A tyrosine sat in the midst of the binding site on this DUF1844 domain-containing protein, among hydrophobic side chains and charged neighbours. An 83-residue minibinder met this surface with its third and fourth helices.

Target: MVTESIIEDEHFKLLTFLIVSARGCVDEPPLYGPLRLIDAAEKLIELMDKMGKADERLKEIMKTIHERKFSVVRDEKEFINLLDELVLKVSKIIKEAQSTK

Starting binder: MTLEDVLERLKNGDLTYETFKLLLKYAERDLAEAEADPEASQETIDQYHEYIVEAKKFIYILERNGGELTPINQEIANIQLFN

In silico complex, binder last:
């Protein structure tokens, strides 16, 4: 089916992360599910960037996740604030795209 | 004992409550040292945070499952810690 490089393929790595995270969340602390989802978002934006499909707004989201995701083990309120902020950032992108129609 | 010694034990299949507690202890110690060191890289600091995240997770799981990881959670541990 695939060459020896399947385990080095970046899409396969994201696929593995998603499957393993989905099963892991069943037994993990409640906030680890959200953590895994924004980890996946960060990995996805990185892949989009390598393909020339990430603008400055997406790179800002990636940077914000990277810098603040570890608040999940230090300050749960800060982590929830991060999640709220990420929702607002995505909402703004969607609204801006709708305005240019 | 060092963080590297603990990681080697985990890699060799010693996925026990005691070993994950040691992972947490030494990752927190090394993180504190790295955060105080102006020459420590952000990549190194991030790696210690990842170890802390994983250690706390597996400690939580072990505490809720009578001190044992199921075979599937053993596979997850190997993938998440070493891939």
């Amino acid at each position: 089916m695939v060459t020896e490089s399947i385990i080095e393929d970046e899409h396969f790595k994201l696929l593995t992360f998603l499957i393993v995270s989905a099963r892991g969340c069943v037994d993990e602390p409640p906030l680890y599910g959200p953590l895994r989802l924004i980890d996946a978002a960060e990995k996805l934006i990185e892949l989009m960037d390598k393909m020339g499909k990430a603008d400055e707004r997406l790179k800002e989201i990636m940077k914000t996740i990277h810098e603040r995701k570890f608040s999940v083990v230090r300050d749960e309120k800060e982590f929830i604030n991060l999640l709220d902020e990420l929702v607002l950032k995505v909402s703004k992108i969607i609204k801006e795209a709708q305005s240019t129609k | 004992m060092t963080l590297e010694d603990v990681l080697e034990r985990l890699k060799n299949g010693d996925l026990t409550y005691e070993t994950f507690k040691l992972l947490l202890k030494y990752a927190e110690r090394d993180l504190a040292e790295a955060e105080a060191d102006p020459e420590a890289s952000q990549e190194t600091i991030d790696q210690y945070h990842e170890y802390i995240v994983e250690a706390k997770k597996f400690i939580y799981i072990l505490e809720r499952n009578g001190g044992e990881l199921t075979p599937i959670n053993q596979e997850i541990a190997n993938i998440q810690l070493f891939n």

Every structure here was predicted, and every change in binding was computed rather than measured.

Binder helix 3 ran past the target's F70, V73 and that tyrosine, Y32, while helix 4 lay against the target's V20 and R23. Each new design was built on the best design so far.

Swapping V to L at position 53 and I to K at position 76 reduced predicted binding. The valine had rested against target Y32, F70 and V73, and the isoleucine against target V20 and R23. The altered binder could not be placed reliably, and neither swap could be blamed alone.

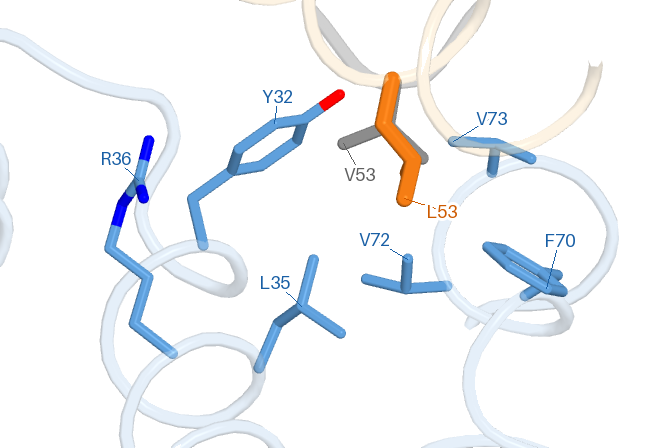
V to L at position 53 near target Y32, F70 and V73, with the old side chain gray, the new one orange and target residues blue. Each close-up shows one of several predicted models, with close polar atoms joined by dashes; the text follows the consensus of the predictions, so the two can differ.

Predicted binding was also weaker with Y to L at position 60. The ring had covered E28 and P29 in a target loop. No dependable arrangement emerged with leucine, which perhaps could not replace that broad, flat surface.

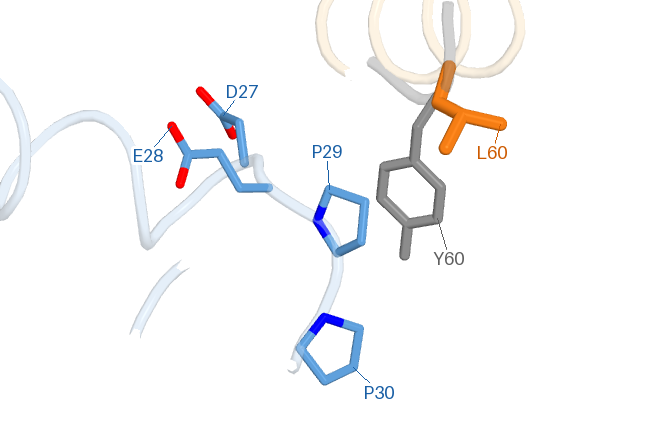
Y to L at position 60, beside target E28 and P29.

E to W at position 54 left predicted binding essentially unchanged. A salt bridge to target R36 disappeared and tryptophan found no lasting partner, though binder Y60 gained contact with target D27. The bridge thus seemed dispensable, but the swap was not kept.

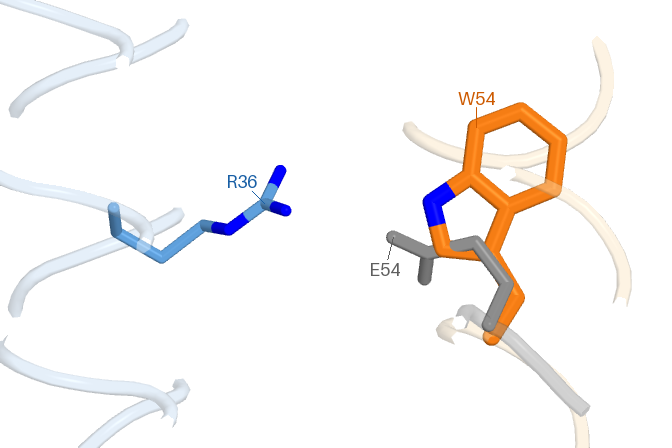
E to W at position 54, with target R36.

I to R at position 61 was predicted to destabilize the complex. Isoleucine had leaned on target D27. Arginine might in principle pair with that acid, but the modelled placement was too uncertain to explain the loss.

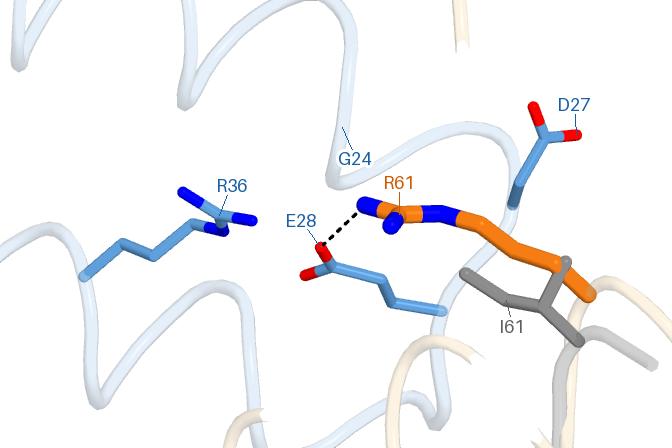
I to R at position 61, near target D27 and E28.

Trimming I to V at position 72 made little difference to predicted binding. The shorter side chain only grazed target R23, and binder H49 lost contact with target R74, suggesting that neither contact mattered much. The starting binder remained the best design so far.

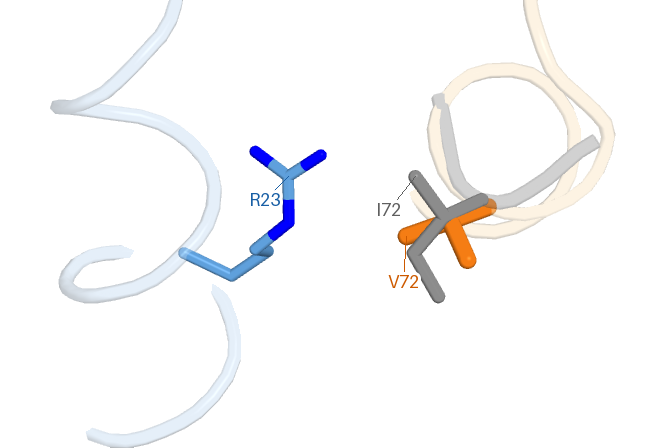
I to V at position 72, beside target R23.

Together, H to N at position 49 and K to V at position 57 greatly improved predicted binding. Asparagine stayed against target F70 and hydrogen-bonded to target R74, which histidine had simply lain against. Valine kept lysine's packing with target E28 and Y32, giving up a salt bridge to E28 but removing a positive charge near target R36.

Binder V53 also reached target L35, and binder Q80 reached target F17, while some contacts went, including binder E35's salt bridge to target R74. Less repulsion and the new hydrogen bond may both have helped. Both swaps were carried forward.

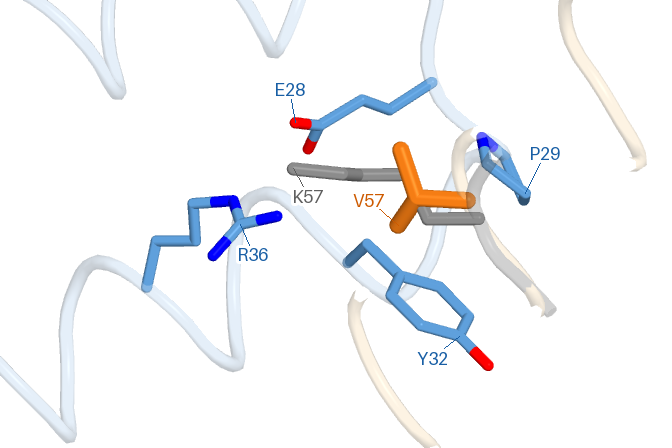
K to V at position 57, among target E28, Y32 and R36.

With N to T at position 49 and I to D at position 72, predicted binding was far weaker. Threonine still touched target F70 but lacked the hydrogen bond to R74, and binder K56 lost its bond to the backbone of target V73. Aspartate replaced packing against target R23 with a salt bridge, apparently too little compensation.

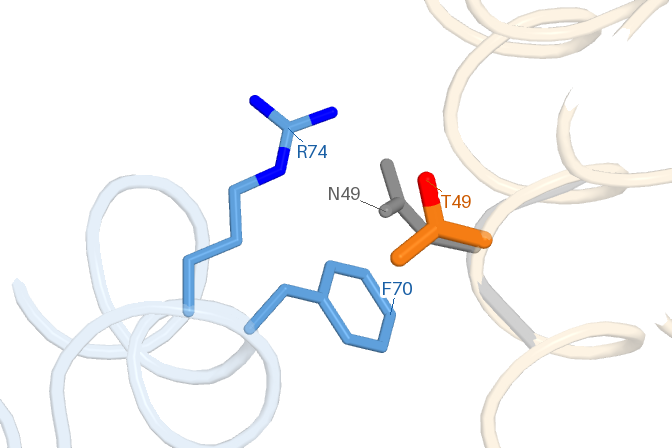
N to T at position 49, with target F70 and R74.

The design with E to Q at position 50 and Q to H at position 80 was expected to enhance affinity. Glutamine at 50 only brushed the target, but removed a negative charge near target D39. Histidine retained contact with target F17 and V20 and added R36, while binder D46 regained target F70. Either charge relief or added packing could account for the gain, and this became the best design so far.

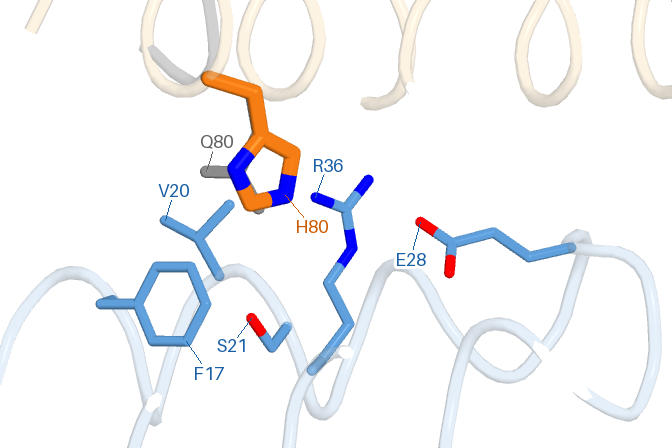
Q to H at position 80, near target F17, V20 and R36.

I to F at position 79 was predicted to stabilize the complex further. Isoleucine had reached only target V20, whereas the ring spread across T16, F17 and V20, and binder I76 settled against target G24. Burying more nonpolar surface was the likely benefit, and the swap was kept.

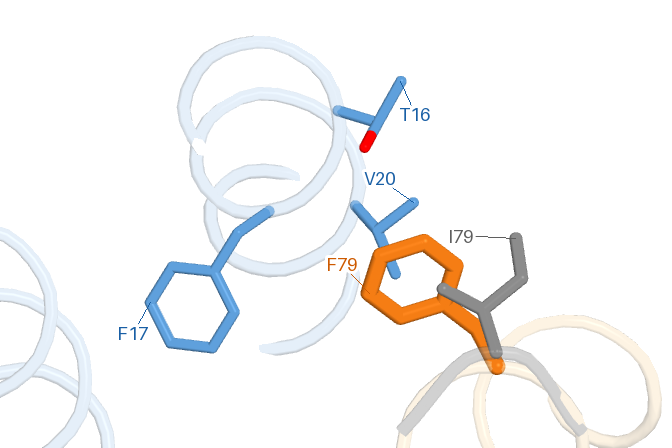
I to F at position 79, with target T16, F17 and V20.

Lengthening D to E at position 46 left predicted binding about level. A hydrogen bond to target H66 gave way to a salt bridge with target K69, with F70 contact preserved. It looked like an even trade, and aspartate stayed.

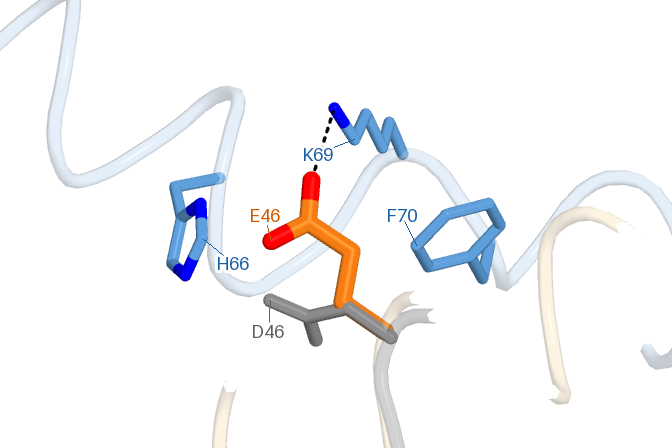
D to E at position 46, near target H66, K69 and F70.

Combining I to Y at position 52 with V to K at position 53 sharply reduced predicted binding. Tyrosine touched target V73 as isoleucine had. Lysine gained a salt bridge to target D39, but brought a charge among valine's former partners, target Y32, L35, F70 and V73, and close to R36. Binder N49 also lost its hydrogen bond to target R74. Lysine seemed the likelier cause, although it was not tested alone.

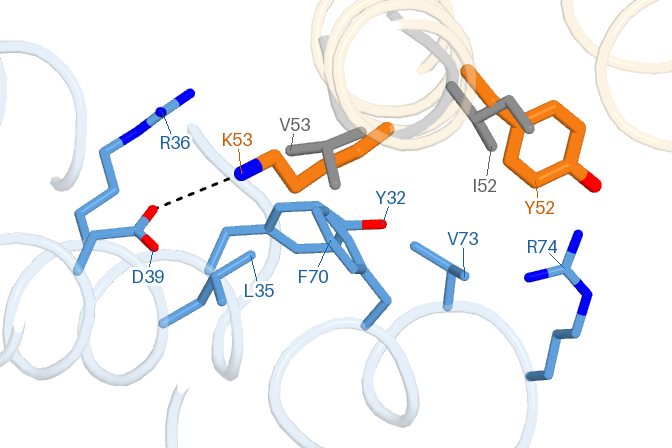
I to Y at position 52 and V to K at position 53, with target Y32, R36, D39 and V73.

E to K at position 54 plus K to V at position 56 was expected to reduce affinity. The salt bridge to target R36 vanished, and valine touched target Y32 in place of lysine's packing and backbone hydrogen bond at target V73. Since losing that bridge had been tolerated earlier, suspicion fell on the lost V73 contacts or the new positive charge at 54.

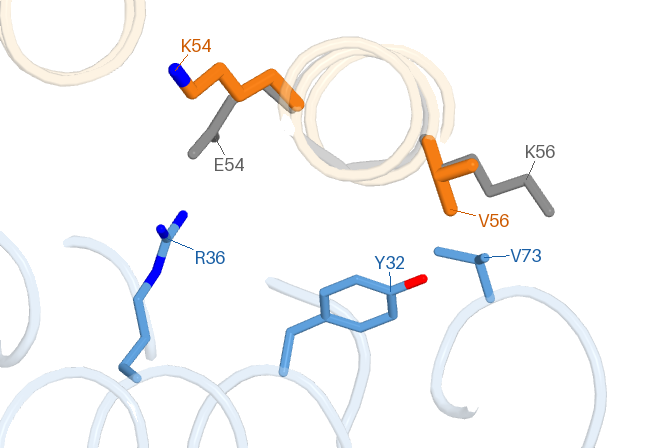
E to K at position 54 and K to V at position 56, near target Y32, R36 and V73.

After D to E at position 14 and N to Q at position 73, predicted binding was much the same, and neither swap was retained. Position 14, in a binder loop, had no stable target contact either way, and both amides at 73 hydrogen-bonded to target D27.

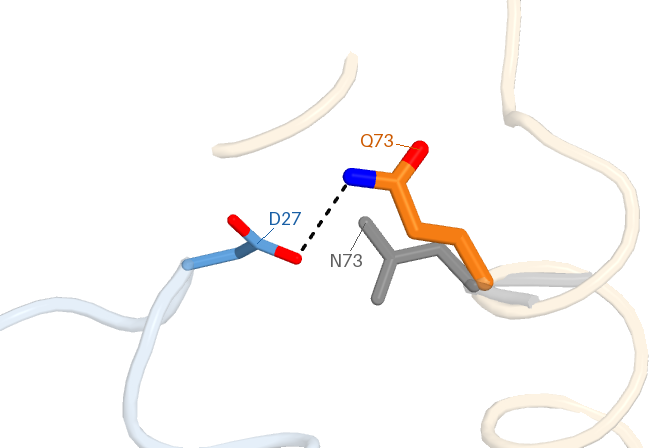
N to Q at position 73, beside target D27.

Swapping F to D at position 79 and H to L at position 80 weakened predicted binding. Aspartate reached only target V20, while leucine held target R36 but traded F17 for V20. Neither now covered target F17, a plausible cost alongside placing an acid on a hydrophobic patch.

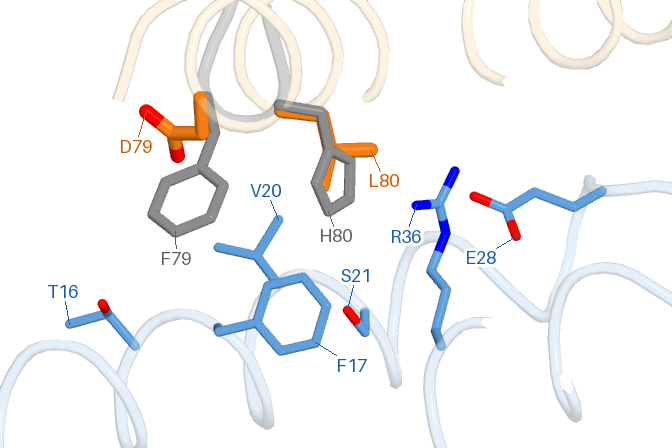
F to D at position 79 and H to L at position 80, with target F17, V20 and R36.

I to F at position 72 with F to V at position 79 was predicted to destabilize the complex severely. The ring at 72 lost hold of target R23, valine touched only target V20, and binder I76 slipped from target G24. Binder H80 picked up V20, but thinner packing along helix 4 probably outweighed that.

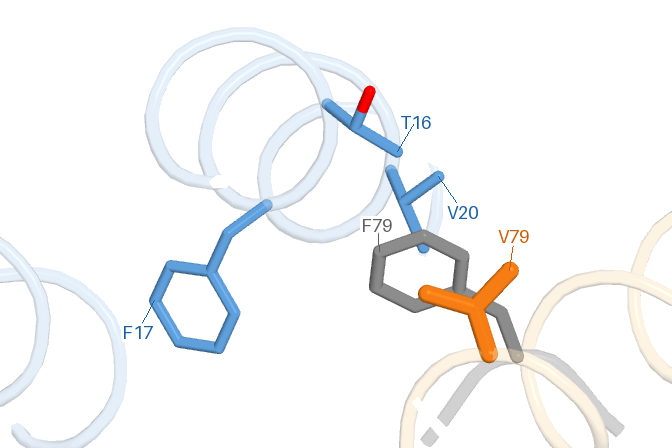
F to V at position 79, near target T16, F17 and V20.

N to Q at position 83 had no clear effect on predicted binding and was dropped. Neither version of the binder's terminal residue engaged the target steadily. Binder I76 lost target G24 here too, so that contact appeared minor.

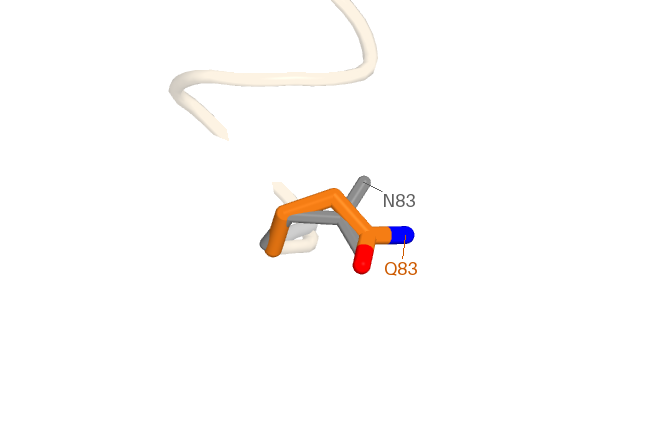
N to Q at position 83, with no target residue close enough to draw.

Pairing N to Q at position 73 with H to F at position 80 left predicted binding effectively unchanged. The hydrogen bond to target D27 survived, and phenylalanine added target V20 and S21 to histidine's partners, F17 and R36. The wider contact brought no evident benefit, and the best design so far stood.

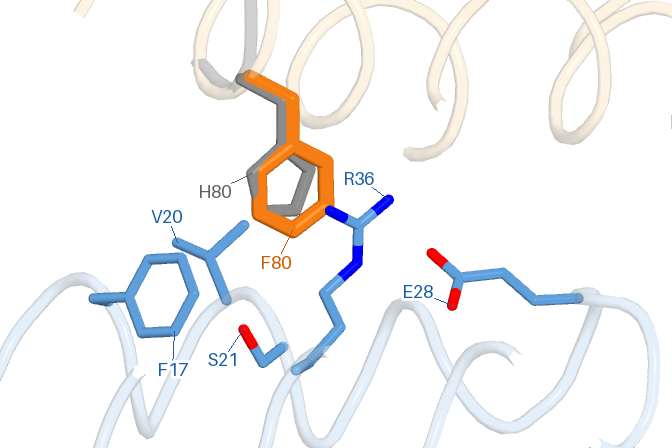
H to F at position 80, among target F17, V20, S21 and R36.

For E to K at position 54 and F to Y at position 79, predicted binding was reduced. Tyrosine preserved the ring's packing and added hydrogen bonds to target T16 and the F17 backbone, while lysine gave up the bridge to target R36. The contacts did not settle the cause, which might have been the charge reversal or the cost of stripping water from the hydroxyl.

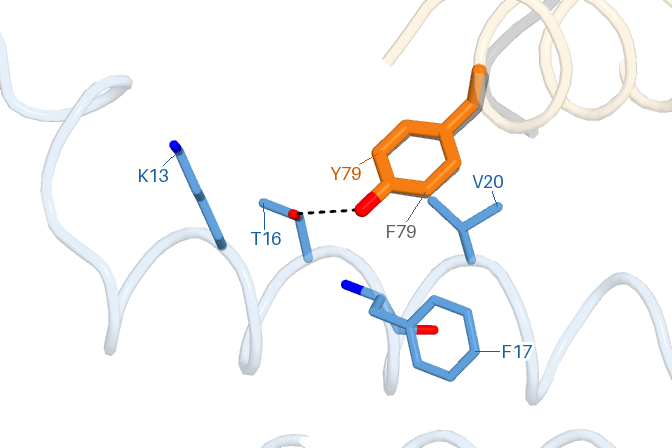
F to Y at position 79, with target T16, F17 and V20.

F to I at position 79 alongside H to F at position 80 gave weaker predicted binding. Isoleucine withdrew to target V20 alone, although the new ring at 80 covered target F17, V20 and R36. Phenylalanine at 80 had been tolerated before, which pointed to the missing ring at 79.

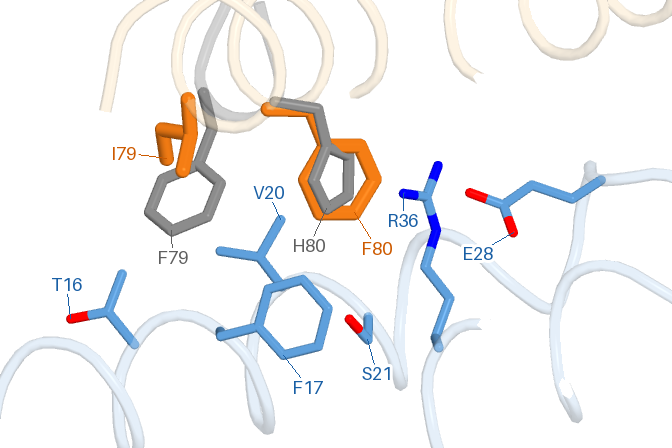
F to I at position 79 and H to F at position 80, near target T16, F17, V20 and R36.

The best design overall carried N49, Q50, V57, F79 and H80. Its interface was modelled with confidence, and its predicted binding was far stronger than that of the starting binder.

Final binder: MTLEDVLERLKNGDLTYETFKLLLKYAERDLAEAEADPEASQETIDQYNQYIVEAKVFIYILERNGGELTPINQEIANFHLFN

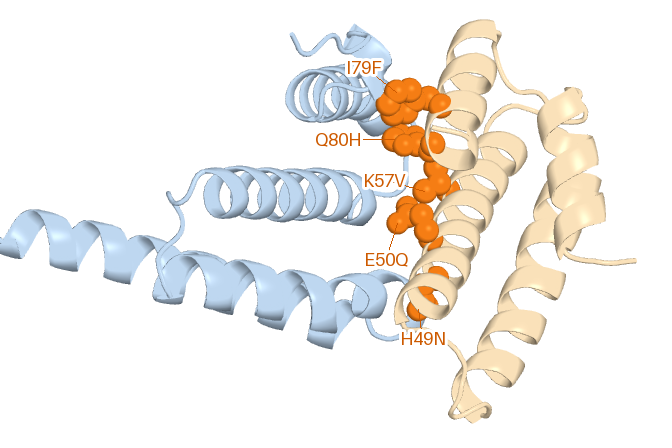
The whole final complex, with the target pale blue, the binder pale orange and side chains that differ from the start as orange spheres.

On binder helix 3, the predictions favored compact hydrophobic side chains at 53 and 57 against target Y32, and a tyrosine at 60 over target E28 and P29. Around these, the better designs had N49 hydrogen-bonding to target R74, K56 bonding to the backbone of target V73, and a neutral residue at 50 near target D39. On helix 4, the clearest preference was phenylalanine at 79, spanning target T16, F17 and V20. It was accompanied by isoleucine at 76, an amide at 73 for target D27, and histidine or phenylalanine at 80.

The predictions argued against replacing the rings at binder positions 60 and 79 with smaller side chains, and against arginine at 61. Lysine at 53, 54, 57 or 76 also looked unfavorable, though that evidence came only from paired swaps. Overall, they favored well-fitted nonpolar packing and keeping like charges away from target R36 and D39 over adding salt bridges.